# Editing a minibinder against a HEPN domain-containing protein

The target is a HEPN domain-containing protein from Gammaproteobacteria.

Target sequence: MSSHSKLDAIGRNQSAYMLETASDYLRAAKVIWLQPNLQSVAMVNAAIAIEIILKSFLSQPTNNMRKGTVGEQYEIKKKVHLFNDIAARIDRDIYDKLNFSRYCSFFEKNKALFVESRYPYEPSSRGSFNDEAIHVGIEIFNATMRWYKETGNEDPWVKAYPDVAGGPV

Starting binder sequence: MSEEEKAKAAKERLSELFLKIVKSKDEKEREEKLKEMEKIAEDFKNVKYLYEFGQRLIRKVRR

Folding the sequences together gives this model.
């Protein structure tokens, strides 16, 4: 009853710009993944996208909604970077509604994917990659986009998706 | 018209223009509407939230 109304309010107030930005990184990851010897660069883009999508559920409107830049209009109150830590902070009713529990193992195993992909010459870096992060990124993006539309997010980019420049993810 | 009413109208017009451009197959129509979006954003360059909103949408329809 009231928890359903709370979930709808959260979806309506989420930063569509964050979700739009994540779509750009996912589309980049898909293209780069197909290029020879660029797997780590593709994974950097996928990792950024996943982080943004998960963090979008932690964003809150500020008192600057009619004053500041887009970045000043929303805030994330906690600095978290590992996928599993961000996922643990998402409202449990939203997490369950979007069926994010199916990715729990992925979020744990790949929690530091960004750090492990960005500088291949560092000891912490992975020696090889698969495209699981791209698929998970697309799946959580699609679930989040559907939820934004269902909850009545009024952003024009959300309304236009998937009929946007560059197409769907 | 109050400053708040002007800003609201501008935001609504930017959104309308954006949605028309994404559906349009006419390059002349797209260019004309994009120029209108650019003018609206520039007219409100000192209203941060509106300027940034306009620039964000312009980036998504510019070719």

All structures and binding outcomes described here are computed predictions, not measurements.

## Design 1

The edits S2->T and K60->R rank far below the starting binder. Binder S2, in a loop, has no steady target contact, whereas K60, on helix 3, forms salt bridges with target E20 and D24. Arginine preserves that charge, yet the variant cannot be placed reliably on the target, and the contacts do not explain why.

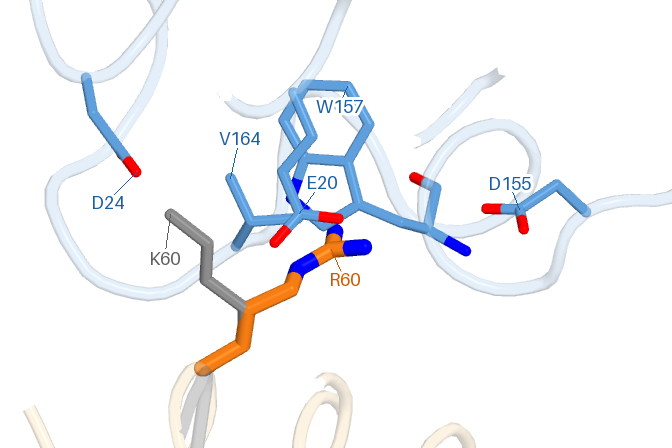
K60->R overlaid on the earlier pose near target E20, D24 and W157, with the old side chain gray, the new one orange and target residues blue. In every panel, a dashed line is a polar contact in that particular model; only those that persist from model to model count as bonds in the text.

## Design 2

Together, S15->Q and K48->D are predicted to be very harmful. Binder S15, on helix 1, lies against target P156, and K48, on helix 3, against target G68. No dependable binding arrangement emerges. Glutamine may crowd the proline, although the aspartate could equally be responsible.

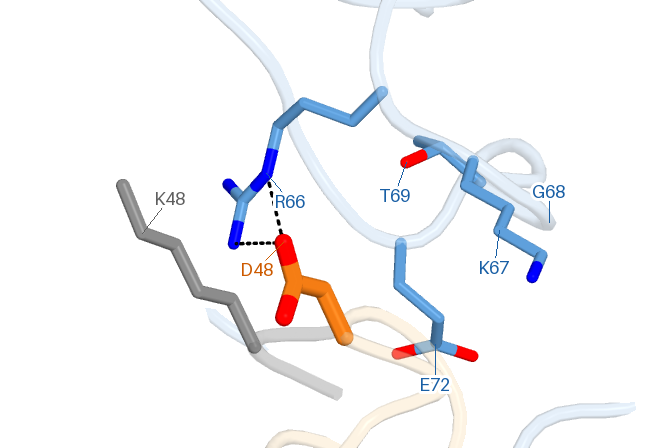
K48->D beside target residues R66 to T69 and E72.

## Design 3

With S15->D and E52->D, the design ranks far lower, and its position on the target is uncertain. The first edit puts a charge where serine meets the nonpolar ring of target P156. The second shortens a helix 3 side chain that reaches target T69. Either could plausibly weaken the fit.

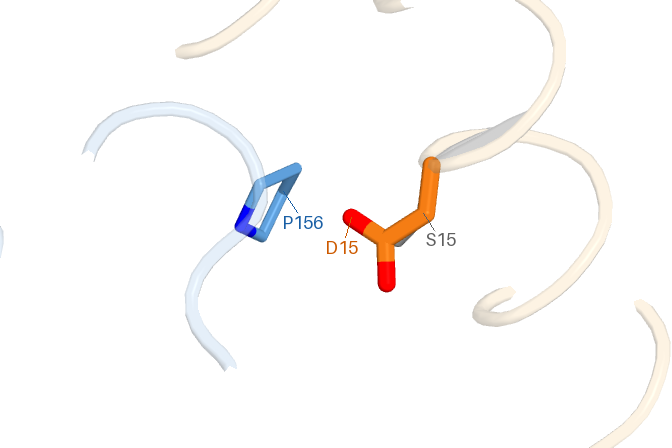
S15->D overlaid on the earlier pose next to target P156.

## Design 4

Pairing E52->D with K60->R also ranks far lower, without a reliable pose. Both edits preserve charge but alter reach, toward target T69 and toward target E20 and D24 respectively. Matching charges is evidently not enough here, though neither edit has been tested alone.

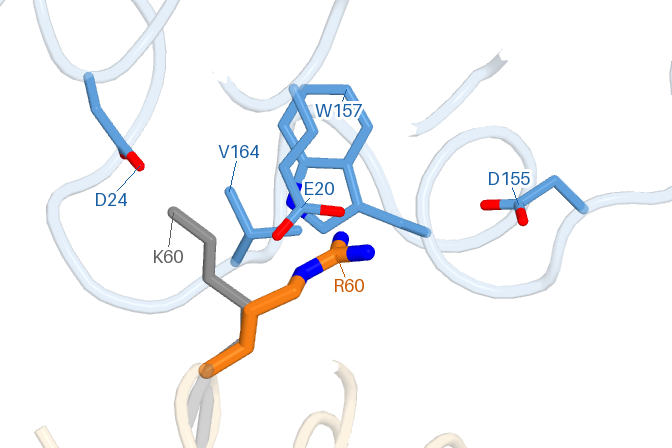
K60->R overlaid on the earlier pose among target E20, D24, D155 and W157.

## Design 5

K48->L and L57->D are predicted to do great harm, leaving no trustworthy model of the complex. Binder K48 borders target G68, while L57, on helix 3, makes a nonpolar contact with target P156. Aspartate is costly to withdraw from water, so position 57 is a plausible source of the loss.

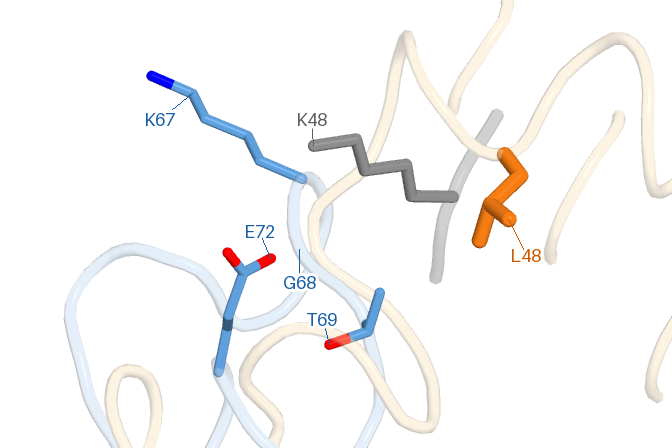
K48->L overlaid on the earlier pose beside target K67, G68 and T69.

## Design 6

The combination of K8->E and K48->T ranks higher and becomes the running best. On helix 1, K8 has no steady partner, but the glutamate replacing it forms a salt bridge with target R66. Threonine 48 keeps the contact with target G68 and adds T69. Both edits remove positive charge near a loop bearing target R66 and K67, which may help, and both are carried forward.

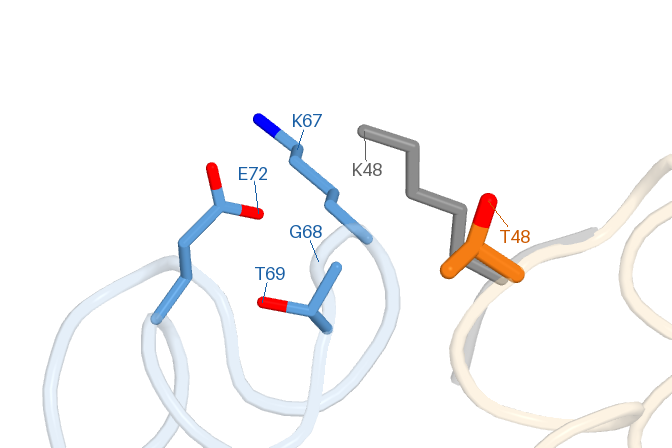
K48->T against target K67, G68 and T69.

## Design 7

T48->Y with R56->K ranks far below the running best and cannot be positioned with confidence. Binder R56, on helix 3, lies against target Y17 and forms salt bridges with target E20 and D155. Lysine may be unable to span these acids as arginine's broad guanidinium group does. Tyrosine also adds considerable bulk beside target G68 and T69.

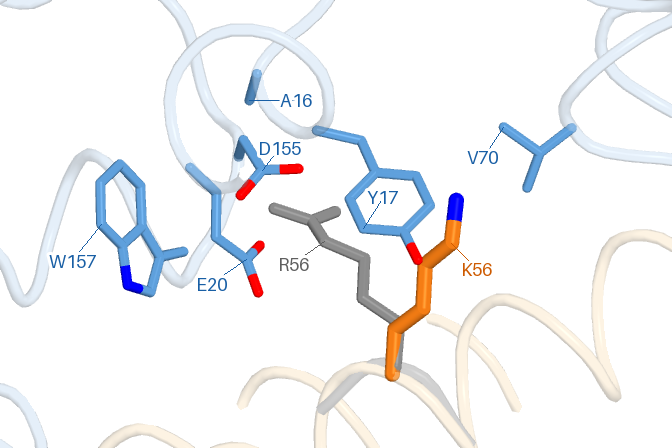
R56->K overlaid on the earlier pose among target Y17, E20 and D155.

## Design 8

The edits E52->L and F53->M are predicted to be very harmful. In the running best, E52 touches target T69 and hydrogen-bonds to the backbone of V70, while neighbouring binder F53 rests on target P156. Leucine's side chain cannot make that bond, and methionine lacks a flat ring to lay against proline. Either loss might explain why no dependable pose remains.

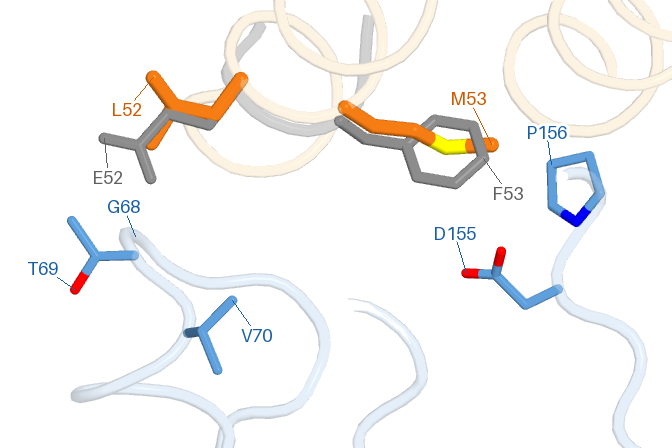
E52->L and F53->M with target T69, V70 and P156.

## Design 9

Combining E8->K and S15->R drops the design far down the ranking and leaves its placement unresolved. Restoring lysine removes the acid that pairs with target R66, and arginine puts a long, charged side chain beside target P156. The starting binder tolerates K8, so suspicion falls more on position 15.

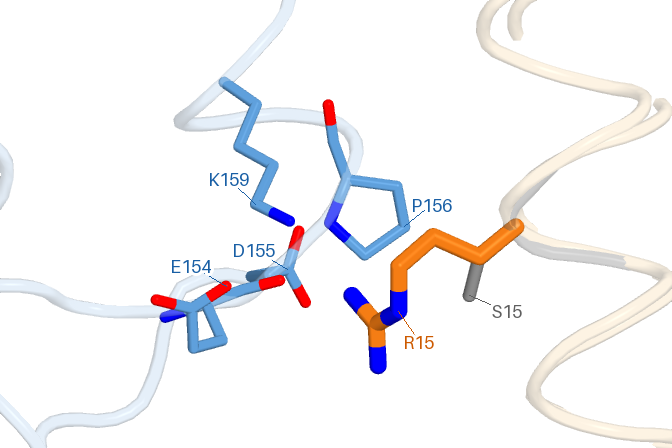
S15->R overlaid on the earlier pose near target D155, P156 and K159.

## Design 10

E52->W and R59->V rank far lower, and the model finds no convincing complex. Tryptophan replaces the glutamate that bonds to the backbone of target V70. Valine, on helix 3, cannot reproduce the hydrogen bond from R59 to target Y17, and it is also a poor helix former. Their separate effects are unknown.

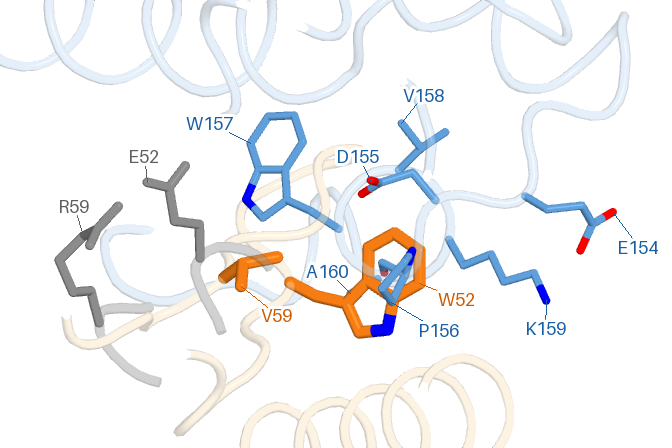
E52->W and R59->V overlaid on the earlier pose, with target E154 to A160 drawn.

## Design 11

Great harm is predicted for L57->M with K60->I. Methionine still meets target P156, but isoleucine trades the salt bridges with target E20 and D24 for nonpolar contacts with P156 and W157. Elsewhere, binder E8, L19 and R56 lose their close contact with target R66, A160 and E20 respectively. The wider interface appears to shift, perhaps because the charged anchor is gone.

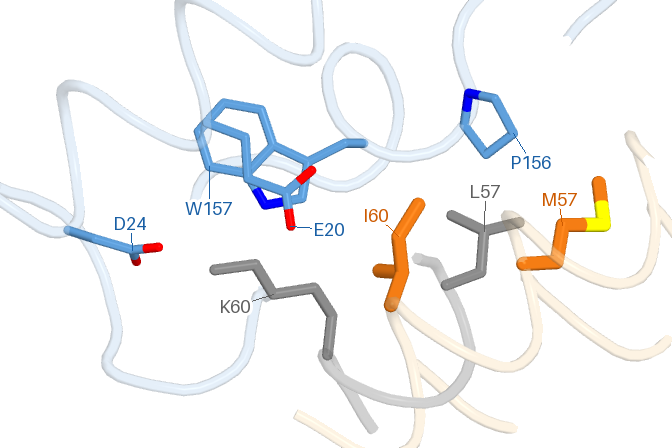
K60->I and L57->M near target E20, D24, P156 and W157.

## Design 12

R56->Y and R59->D produce a design that ranks far lower and has no reliable placement. The original arginines engage target Y17, and R56 also pairs with target E20 and D155. Removing both positive charges while adding a negative one probably suits this acidic surface poorly.

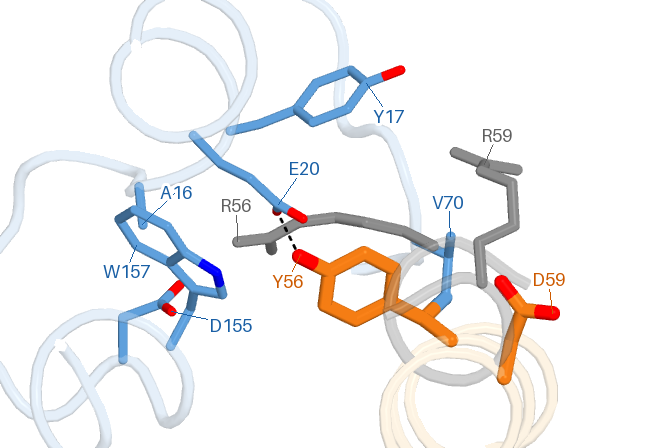
R56->Y and R59->D overlaid on the earlier pose near target Y17, E20 and D155.

## Design 13

The pair L19->T and K60->L is predicted to be harmful. Binder L19, on helix 1, covers target P156, K159 and A160, whereas threonine holds no steady contact, and binder S15 also leaves P156. Leucine 60 touches target E20 and W157, and its backbone hydrogen-bonds to that of A165, but the salt bridges disappear. The gains seem insufficient to offset these losses.

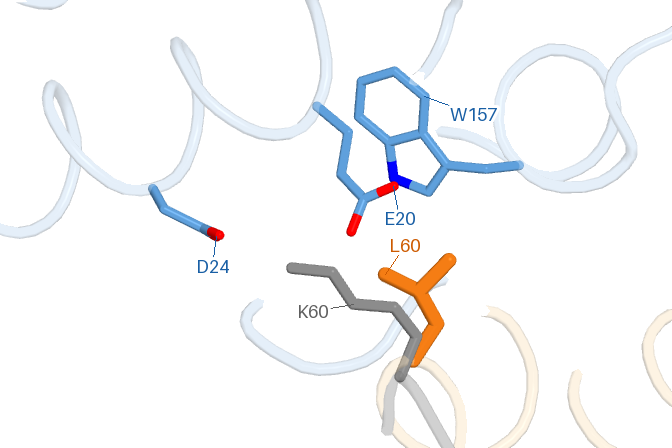
K60->L beside target E20, D24 and W157.

## Design 14

V47->D together with R62->P ranks higher. Neither original loop residue has a steady target contact. Proline now rests against target V164, while aspartate only grazes target R66. Binder Y49 also gains contacts with target V70 and Q73, although K60 loses its salt bridge with target E20. The benefit may come from broader contact overall, and both edits enter the running best.

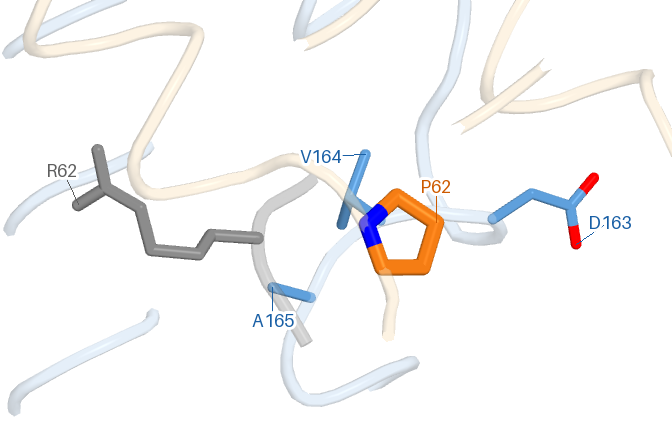
R62->P near target D163, V164 and A165, with the old binder overlaid on the new pose.

## Design 15

With L19->V and R59->L, the design ranks lower. Valine retains target P156 but no longer reaches K159 or A160, suggesting that nonpolar character needs sufficient length here. Leucine 59 gives up the hydrogen bond to target Y17 and merely brushes A165.

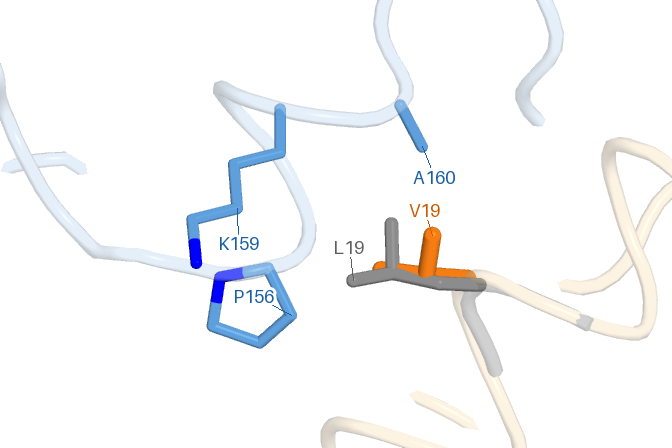
L19->V facing target P156, K159 and A160.

## Design 16

F18->W and K60->E are predicted to be severely harmful, and no credible pose is found. Binder F18, on helix 1, fits against target P156 and A160, where tryptophan may be too large. Glutamate 60 replaces the salt bridge to target D24 with likely repulsion from both D24 and E20.

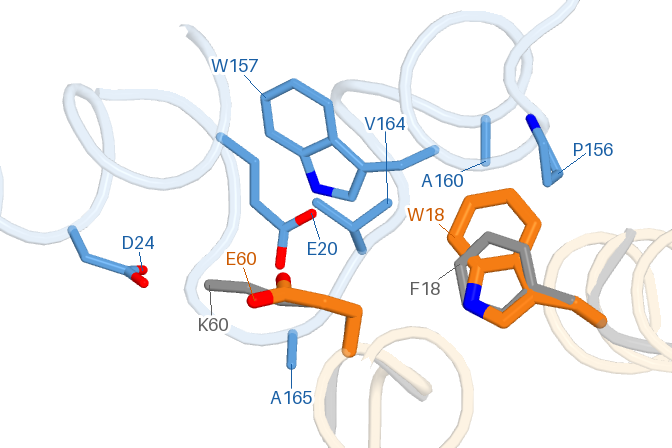
K60->E and F18->W overlaid on the earlier pose near target E20, D24, P156 and A160.

## Design 17

L19->F with T48->E ranks below the running best. Phenylalanine keeps leucine's contacts with target P156, K159 and A160, and glutamate keeps threonine's with G68 and T69. However, E48 sits close to target E72. Repulsion between them is a plausible cause, though a poorer fit of the aromatic ring cannot be excluded.

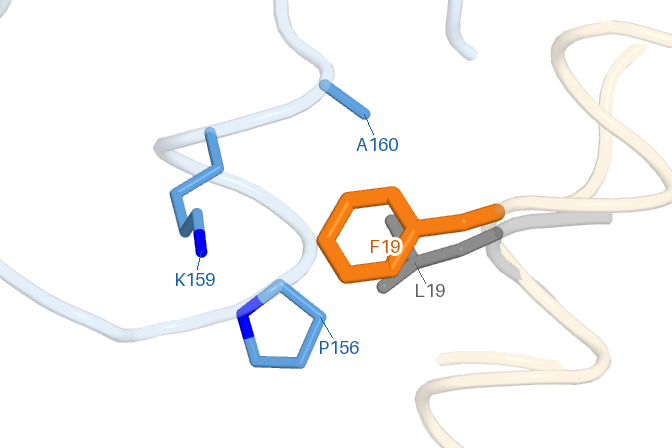
L19->F against target P156, K159 and A160.

## Design 18

The edits L50->I and K60->R are predicted to be helpful, and both are retained. On helix 3, L50 has no steady contact, and isoleucine only skims target R66. Arginine 60 restores the salt bridge with target E20 while keeping that with D24, the W157 contact and the backbone bond to A165. Target R27, a like charge, remains nearby. Since K60->R also appears in designs 1 and 4, which rank far lower, its value probably depends on the surrounding sequence.

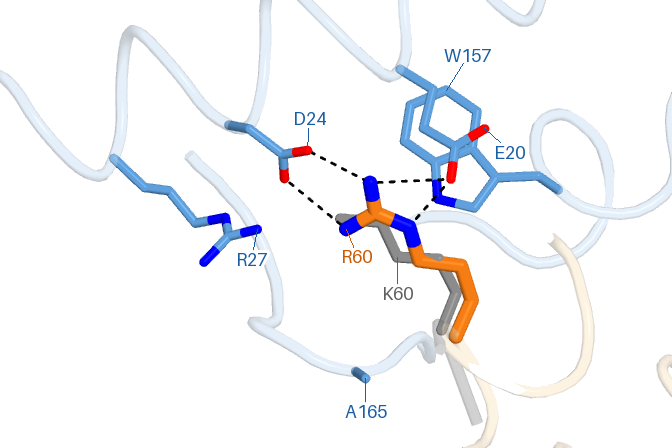
K60->R among target E20, D24, R27, W157 and A165.

## What the target asks of a binder

Design 18 is the best overall, ranking far above the start with a confidently predicted interface. It carries K8->E, V47->D, K48->T, L50->I, K60->R and R62->P.

Final binder sequence: MSEEEKAEAAKERLSELFLKIVKSKDEKEREEKLKEMEKIAEDFKNDTYIYEFGQRLIRRVPR

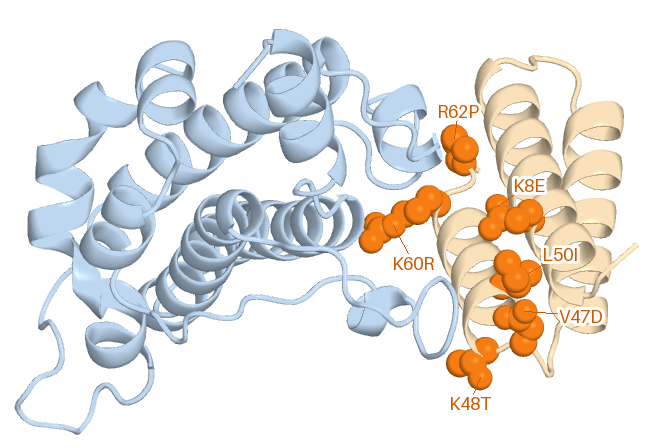
The final complex, with the target pale blue, the binder pale orange and side chains that differ from the start as orange spheres.

Because the edits come in pairs, preferences at single positions are inferences. The predictions favor nonpolar cover for target P156 and A160, supplied by binder F18, L19, V22, F53 and L57, with a small serine at 15. For the acidic patch of target E20, D24 and D155, they favor long, positive side chains, with arginine at binder positions 56 and 60. Binder R59 also appears worth keeping.

Along target R66 to Q73, the favored binder has glutamate at 8 for R66, a compact threonine at 48, tyrosine at 49, and glutamate at 52 to bond with the V70 backbone. Proline at 62 adds contact with target V164.

The predictions argue against bulk or charge at binder position 15, charge at 57, shorter residues at 19, and an acid at 48 near target E72. They also disfavor replacing E52 or R56, or giving up the positive charge at 60.